A tryptophan on a helix near the C-terminus was the most distinctive residue of the site studied here, on a helix-turn-helix domain-containing protein from the Patescibacteria group. The binder was an antibody Fv. Every structure and effect described here was predicted, and none rested on a binding measurement.

Target sequence: MSLGDDWPDLLTVKEVAKILRVAPLTVKRWGKRGKLPAIRINSRGDRRYKKEAVLWLLGAQPTEAGQTSNQ

Starting design: VH: QVQLVQSGGGLVQPGGSLRVSCAASGFTFSRYWMDWVRQAPGKGFEWVGRSQYKPNDYTTEYAASVRGRFTISRHTSEDLLYLELNTVKTEDTAVYFCAREGVYLLGGQSLADAFTIWGQGTMVTVSS VL: DIQMTQSPSSVSASVGDRVIITCRASQGISSELAWYQQKPGRAPRLLIYDASRLESGVPSRFSGRGSGTEFTLTINSLQPEDFATYYCQQDKSNPFTFGGGTKVEIK

Predicted starting complex, target first:
């Protein structure tokens, strides 16, 4: 079982913060600055992060299986 | 050893061109945002521009003072960062530093978005 | 552009002194401020990021405070190796602008 295989394809700010062991504000700052691109999912501005982007910060390559749900 | 080693530079006439190079070693080059910052003789610092990292297709950004004249690029197989200075002016005279931004959690100890590693600097003199 | 104003422009101090350097931003930058040390002929070295967080390998005599528009760098017990020029830099928005520097001189 590879790192991230049991994660959803899209992660919340809280889930990313827990995985990376950083404050949620740090995750949001990285998203704002383009170092962890965020996806808006509703008109309220709630954000999600692709698990592939999170895996990249951890040094792993994302698996092919979960990364193409929109493409 | 994490380091940035610069080369290039020297004397160039107004309107001319030259390239400054920055060789990265000891870290995974593609995982970091890279910047150029300059310091005119006896002055403070001015941010010149940057190259984002591989997940962002190495997208570049520039300060208004150099946009359209300077080009930042990478030679990714050789771990080189370039700054091409074109149509140079006397006010471009400065020591040019390349710098690495922080972040990469497994390879870096710092969570800083600041300039964590700097090259030694390369003098560019624009004079007739 | 966010202007960064440093004061003083220079300070004369002795080994063991406490040195305080102030940096003011022309608009709010939250805590998005870094401090750098530069010795003559050398590249800068990051000391402090996010206004108050000490970079790895930097001695604990260095500390940073502030948020919004007013920030300070403190050197609590000046050592011989601390004679240098210090710069603040906002990293909230492009272009990332620097203060004019504060030269810390012996005596």

Binder residues carry the prefix HC (heavy chain) or LC (light chain) and are numbered sequentially along each chain; unprefixed residues belong to the target. At the start, HC CDR-H1 and CDR-H2 lay against W56, while acidic binder residues paired with R29, R33 and K35. Each step modified the best design so far, termed the current lead.

The first step, HC K54E in CDR-H2 with LC F96W in CDR-L3, rendered the binder more potent in prediction than the starting design. HC position 54 lay against W56 with either charge. LC W96 reached R33, which the smaller phenylalanine had not steadily done, and HC E101 gained a salt bridge to R33 as LC E32 lost one. An indole suits an arginine neighbour, but neither change was isolated. Both were carried forward.

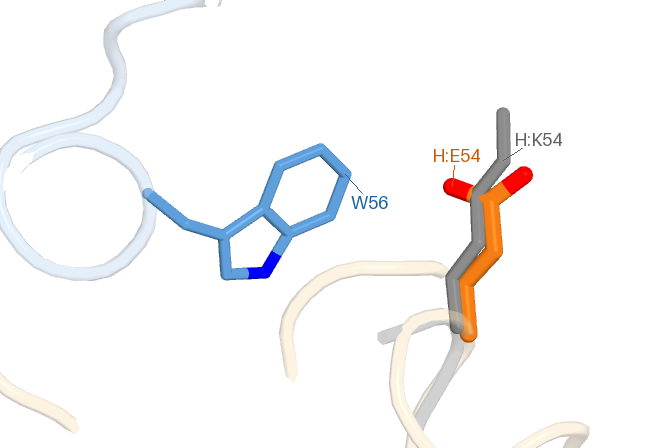
HC K54E beside W56, with the old side chain in gray, the new one in orange and target residues in blue. In every panel, a dashed line is a polar contact in that particular model; the text counts only contacts that most of the models share.

Introducing HC R31L in CDR-H1 with HC Q109K and HC S110A in CDR-H3 brought a decline in predicted binding. HC R31 had rested on W56 and hydrogen-bonded to its backbone, which a leucine side chain cannot do. The other two positions had made no lasting contact. The variant could not be placed reliably, leaving the cause uncertain.

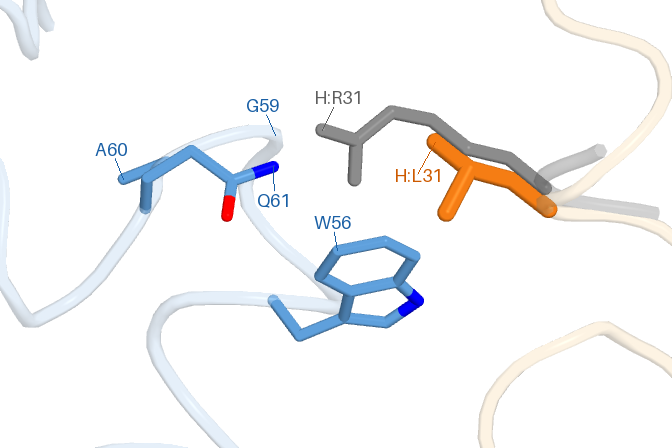
HC R31L near W56, G59, A60 and Q61, with the variant laid onto the earlier design's pose.

For the variant with HC Q109L, HC S110D and LC W96F, computed affinity declined. The reversion in CDR-L3 removed the indole that had met R33, whereas the two CDR-H3 positions had no regular partner to lose. No dependable pose emerged to show which change mattered.

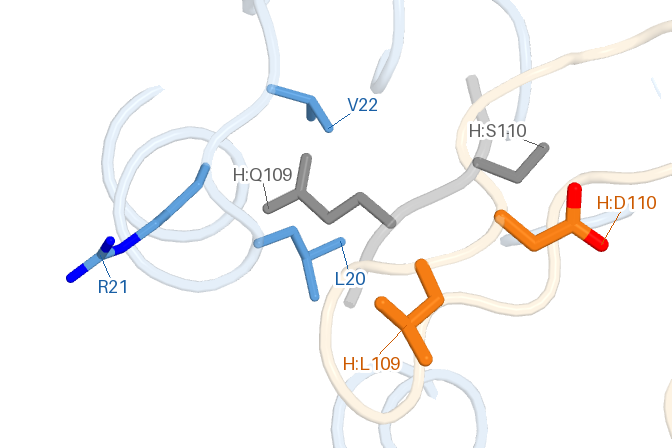
HC Q109L and HC S110D near L20, R21 and V22, superimposed on the earlier design's pose.

With HC D113E in CDR-H3 and LC W96R, the modelled hold on the target loosened. HC D113 had formed salt bridges with R29, R33 and K35. Glutamate kept the charge on a longer arm, while LC R96 may have brought a repelling charge near R33. The pose was too uncertain to confirm this.

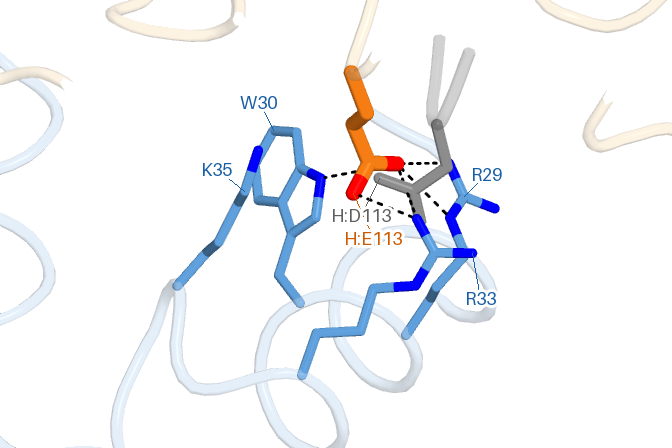
HC D113E with R29, W30, R33 and K35.

HC P55F, alone in CDR-H2, rendered the binder far more potent than the current lead, by prediction. Proline had touched only W56; phenylalanine kept that contact and extended to P37, E52 and A53. The larger ring probably covered a surface that proline had left open. HC R31 also gained a hydrogen bond to the A60 backbone, and this variant became the current lead.

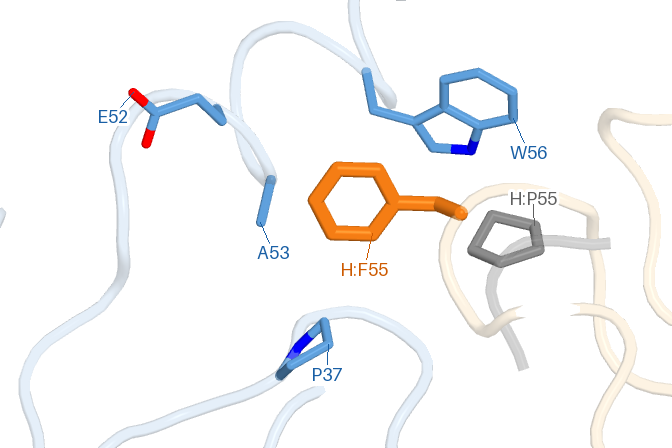
HC P55F among P37, E52, A53 and W56.

Introducing HC Y53N and HC E54N into the same loop gave a steep decline in predicted binding. HC Y53 had hydrogen-bonded to the K35 backbone and packed against K35 and W56, but asparagine only grazed W56. HC N54 stayed against W56, while HC F55 lost E52. The missing tyrosine ring was a plausible cause, although the changes came together.

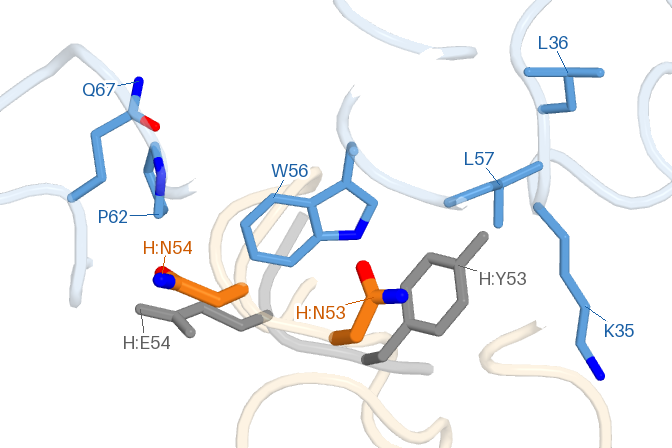
HC Y53N and HC E54N near K35, L36, W56 and L57.

For the variant combining HC Y53W with HC E101S and HC L105M in CDR-H3, expected affinity fell sharply. The pose shifted, and HC W53 bonded to the G34 backbone instead of that of K35 while lying against W56 and L57. Serine gave up the salt bridges from HC E101 to R33 and K35, and methionine kept L57 but exchanged L20 for W30. New bonds to R33 elsewhere apparently did not compensate.

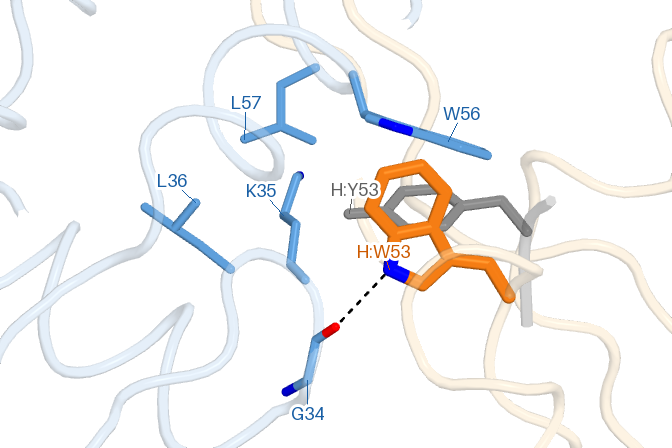
HC Y53W with G34, K35, L36, W56 and L57.

With HC Y53N, HC L105K and LC W96Y, the predicted hold loosened greatly. The binder moved, and neither HC N53 nor LC Y96 retained a steady contact. HC K105 lay against P62, away from L20 and L57, as might be expected of a charged residue leaving a greasy patch. HC R31 also lost its hydrogen bonds to W56 and G59.

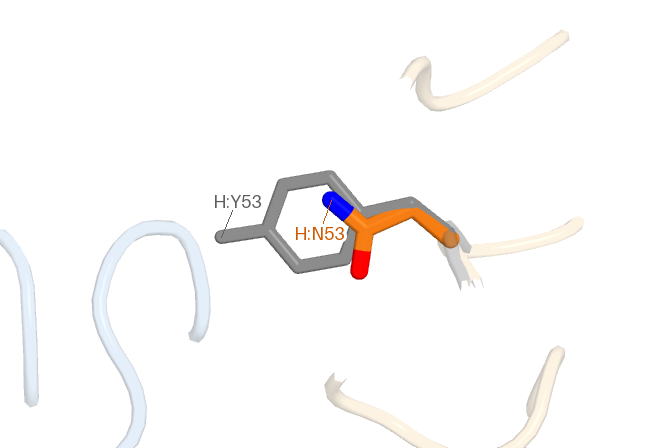
HC Y53N, with the old binder laid onto the new pose and no target residue close enough to be drawn.

HC L105F, HC S110G and HC D113S, all in CDR-H3, rendered the binder more potent in the model. In a shifted pose, HC F105 added W30, L58, A60 and Q61 to the leucine's contacts with L20 and L57, and formed a backbone-to-backbone hydrogen bond with A60. HC G110 came to brush W30, HC S113 replaced the aspartate's salt bridges with a hydrogen bond to K35, and HC T28 bonded to the Q71 backbone. Broader hydrophobic packing may have outweighed the lost charge pairing, though no change was isolated. All three entered the current lead.

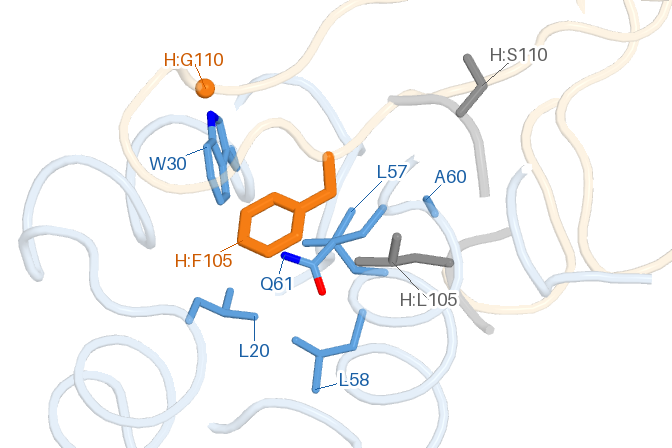
HC L105F and HC S110G with L20, W30, L57, L58, A60 and Q61, the old binder laid onto the new pose.

Introducing HC F27Y in CDR-H1 and HC L111Y in CDR-H3 produced a large decline in computed binding. HC Y111 met W30, K35 and L57 just as leucine had, so its extra bulk found no new partner. HC position 27 lost its faint contact with Q71, and HC T28 its hydrogen bonds there, suggesting a disturbed CDR-H1.

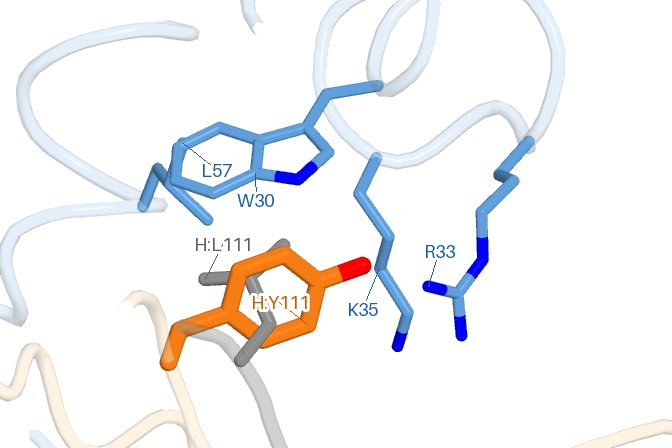
HC L111Y with W30, R33, K35 and L57.

For the HC F27S, HC F105L and HC L111I variant, predicted affinity dropped markedly. HC L105 kept W30 and L57 and bonded to Q61, but no longer reached L20, L58 or A60. The beta-branched HC I111 lost L57. HC S27 still grazed Q71, yet HC T28 again let go of it. Thinner coverage of the hydrophobic patch probably contributed.

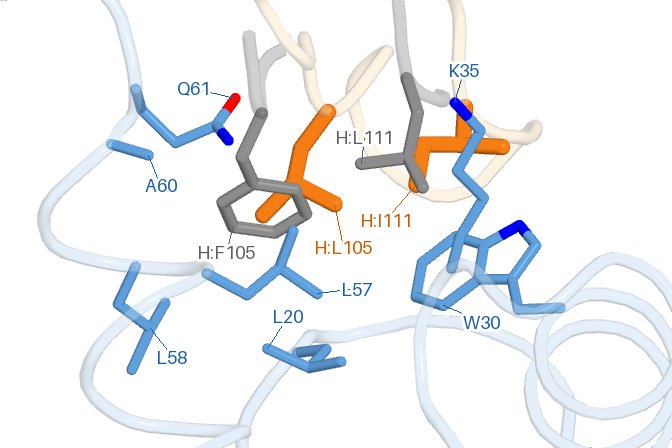
HC F105L and HC L111I near L20, W30, K35, L57, L58 and A60.

With HC Y32V in CDR-H1, HC F55L and HC G107L in CDR-H3, the computed hold loosened. Valine lost the tyrosine's packing against W56 and Q71, and HC L55 retained E52 and A53 but not P37 or W56. HC L107 reached L20 and R21, where glycine had only skimmed V22. That gain seemingly failed to offset the removal of two aromatic rings.

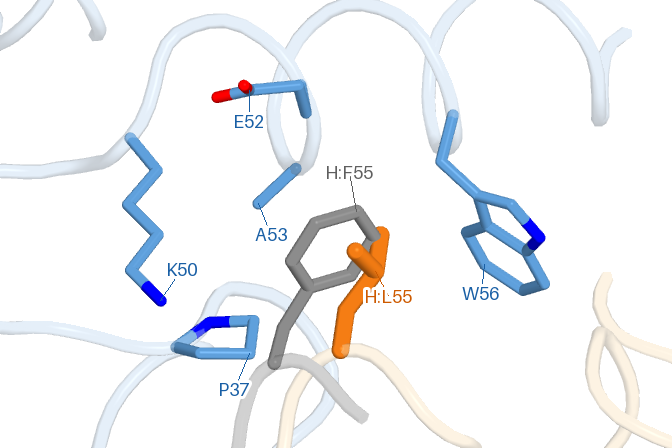
HC F55L with P37, K50, E52, A53 and W56.

HC F27L with LC D91S in CDR-L3 left the binder less potent, in prediction, than the current lead. LC S91 preserved the hydrogen bond to R33, which came from the binder's backbone and so needed no aspartate. HC L27 lost the slight contact with Q71, while HC T28 and HC Y53 lost their hydrogen bonds to Q71 and K35, respectively. The cost may therefore have been indirect.

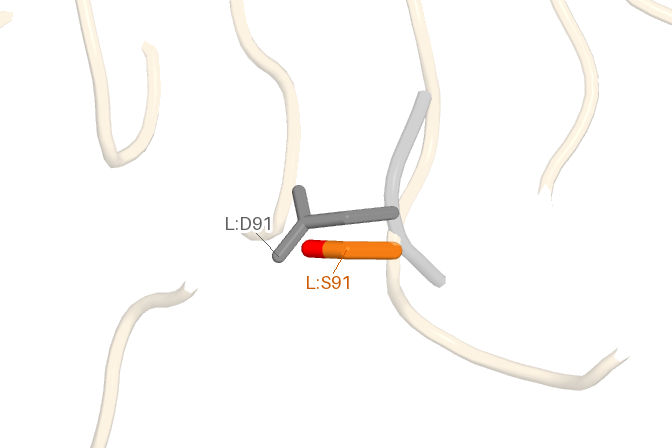
LC D91S, with no target residue near enough to be drawn.

Introducing the framework change LC Y49R alone caused a large decline in modelled binding. Both side chains only skirted P62, so direct contacts did not explain the result. HC F105, however, lost its packing and backbone bond with A60, suggesting that the tyrosine had helped to position CDR-H3.

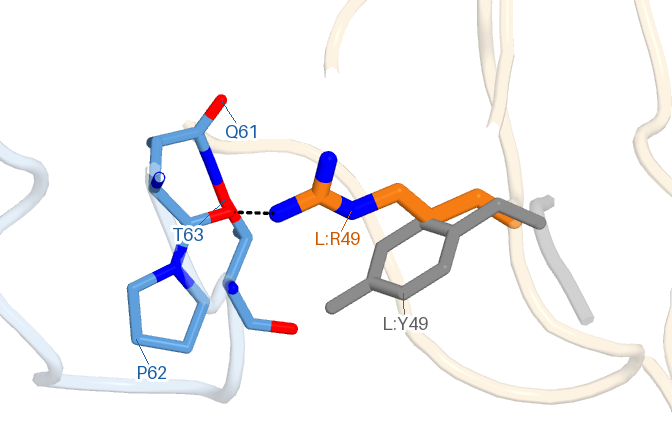
LC Y49R beside Q61, P62 and T63.

For the CDR-H3 variant HC Y104R, HC G110V and HC S113D, predicted affinity declined steeply. HC Y104 had lightly touched A60 and T68, HC G110 had brushed W30, and HC S113 had bonded to K35. Valine may have crowded or stiffened the loop, and aspartate had been tolerated in earlier leads, but without a trustworthy pose no cause could be assigned.

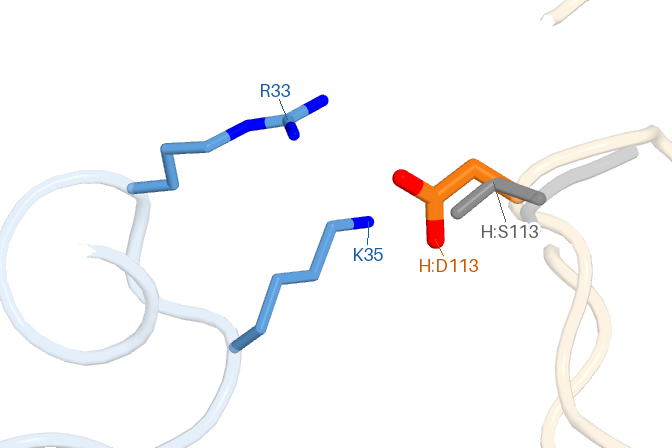
HC S113D near R33 and K35, with the variant laid onto the earlier design's pose.

With HC T28W in CDR-H1 and HC L106F in CDR-H3, the expected hold loosened substantially. Tryptophan gave up the threonine's hydrogen bonds to the Q71 backbone for glancing contact with W56 and Q71. HC F106 lay against P62 as leucine had, and HC F55 lost P37. Added aromatic bulk thus seemed to offer little at these positions.

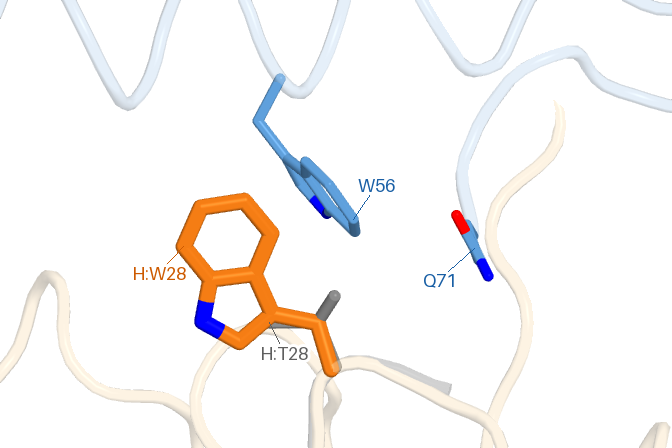
HC T28W beside W56 and Q71.

HC W33I in CDR-H1 and HC Y104I in CDR-H3 rendered the binder far less potent by computation. The indole had covered G34 and K35, whereas isoleucine scarcely reached G34. HC I104 traded its predecessor's light contacts for packing against P62, while HC Y32 lost Q71 and HC F55 lost P37. Uncovering the loop around K35 was a likely contributor.

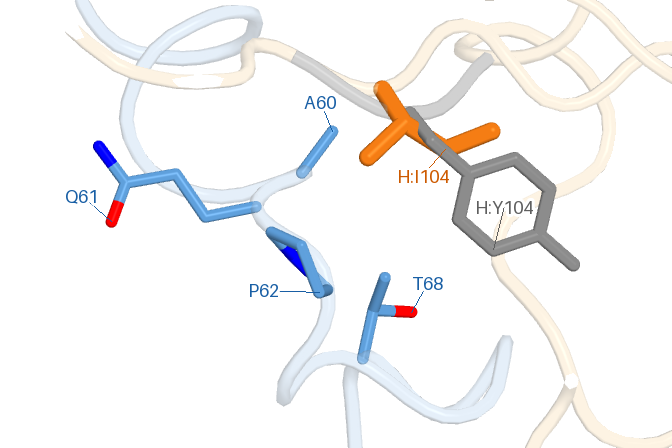
HC Y104I with A60, Q61, P62 and T68.

Introducing HC Y53N on its own gave a decline in predicted binding. In the current lead, tyrosine bonded to the K35 backbone and rested against P37; the shorter asparagine made no lasting contact. This isolated the change and suggested that the tyrosine's reach mattered, consistent with both earlier asparagine variants.

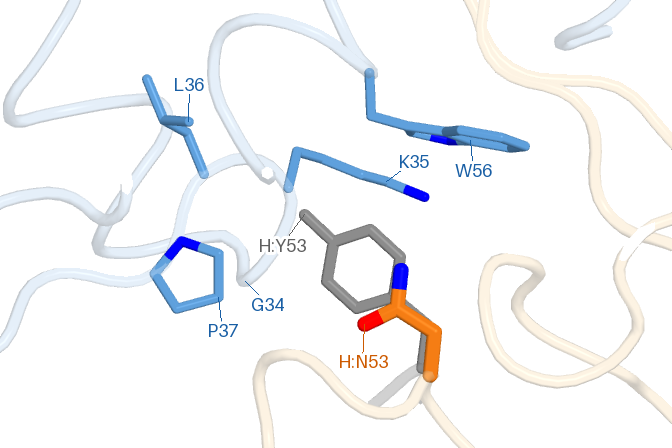
HC Y53N near G34, K35, L36, P37 and W56.

The best design overall carried HC K54E, HC P55F, HC L105F, HC S110G, HC D113S and LC F96W. It was predicted to bind far better than the starting design, and its interface was modelled with confidence.

Final design: VH: QVQLVQSGGGLVQPGGSLRVSCAASGFTFSRYWMDWVRQAPGKGFEWVGRSQYEFNDYTTEYAASVRGRFTISRHTSEDLLYLELNTVKTEDTAVYFCAREGVYFLGGQGLASAFTIWGQGTMVTVSS VL: DIQMTQSPSSVSASVGDRVIITCRASQGISSELAWYQQKPGRAPRLLIYDASRLESGVPSRFSGRGSGTEFTLTINSLQPEDFATYYCQQDKSNPWTFGGGTKVEIK

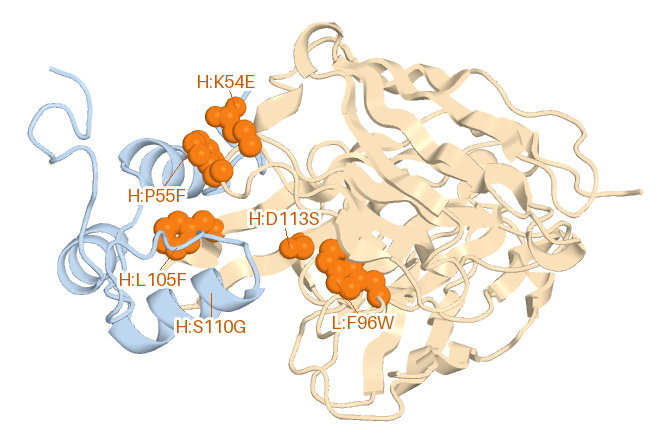
The whole final complex, with the target in pale blue, the binder in pale orange and side chains differing from the start as orange spheres.

The predictions favored aromatic coverage of two target surfaces. One, formed by P37, E52, A53 and W56, suited phenylalanine at HC position 55, the only gain traced to a single change. The other, around L20, W30, L57 and L58, suited HC F105 with HC L111 alongside, although that evidence came from combined changes. HC R31 and HC Y32 further flanked W56.

Around R33 to K35, the favored arrangement was HC W33 for packing, HC Y53 for a hydrogen bond to the target backbone, and the acidic HC E101 and LC E32 for salt bridges; an acid at HC position 113 was not essential. The predictions also favored keeping the small, polar HC T28 and two apparently supporting residues, HC F27 and LC Y49. They argued against shrinking the contacting aromatics, placing positive charge at HC position 105 or LC position 96, and adding bulk that reached no new target surface.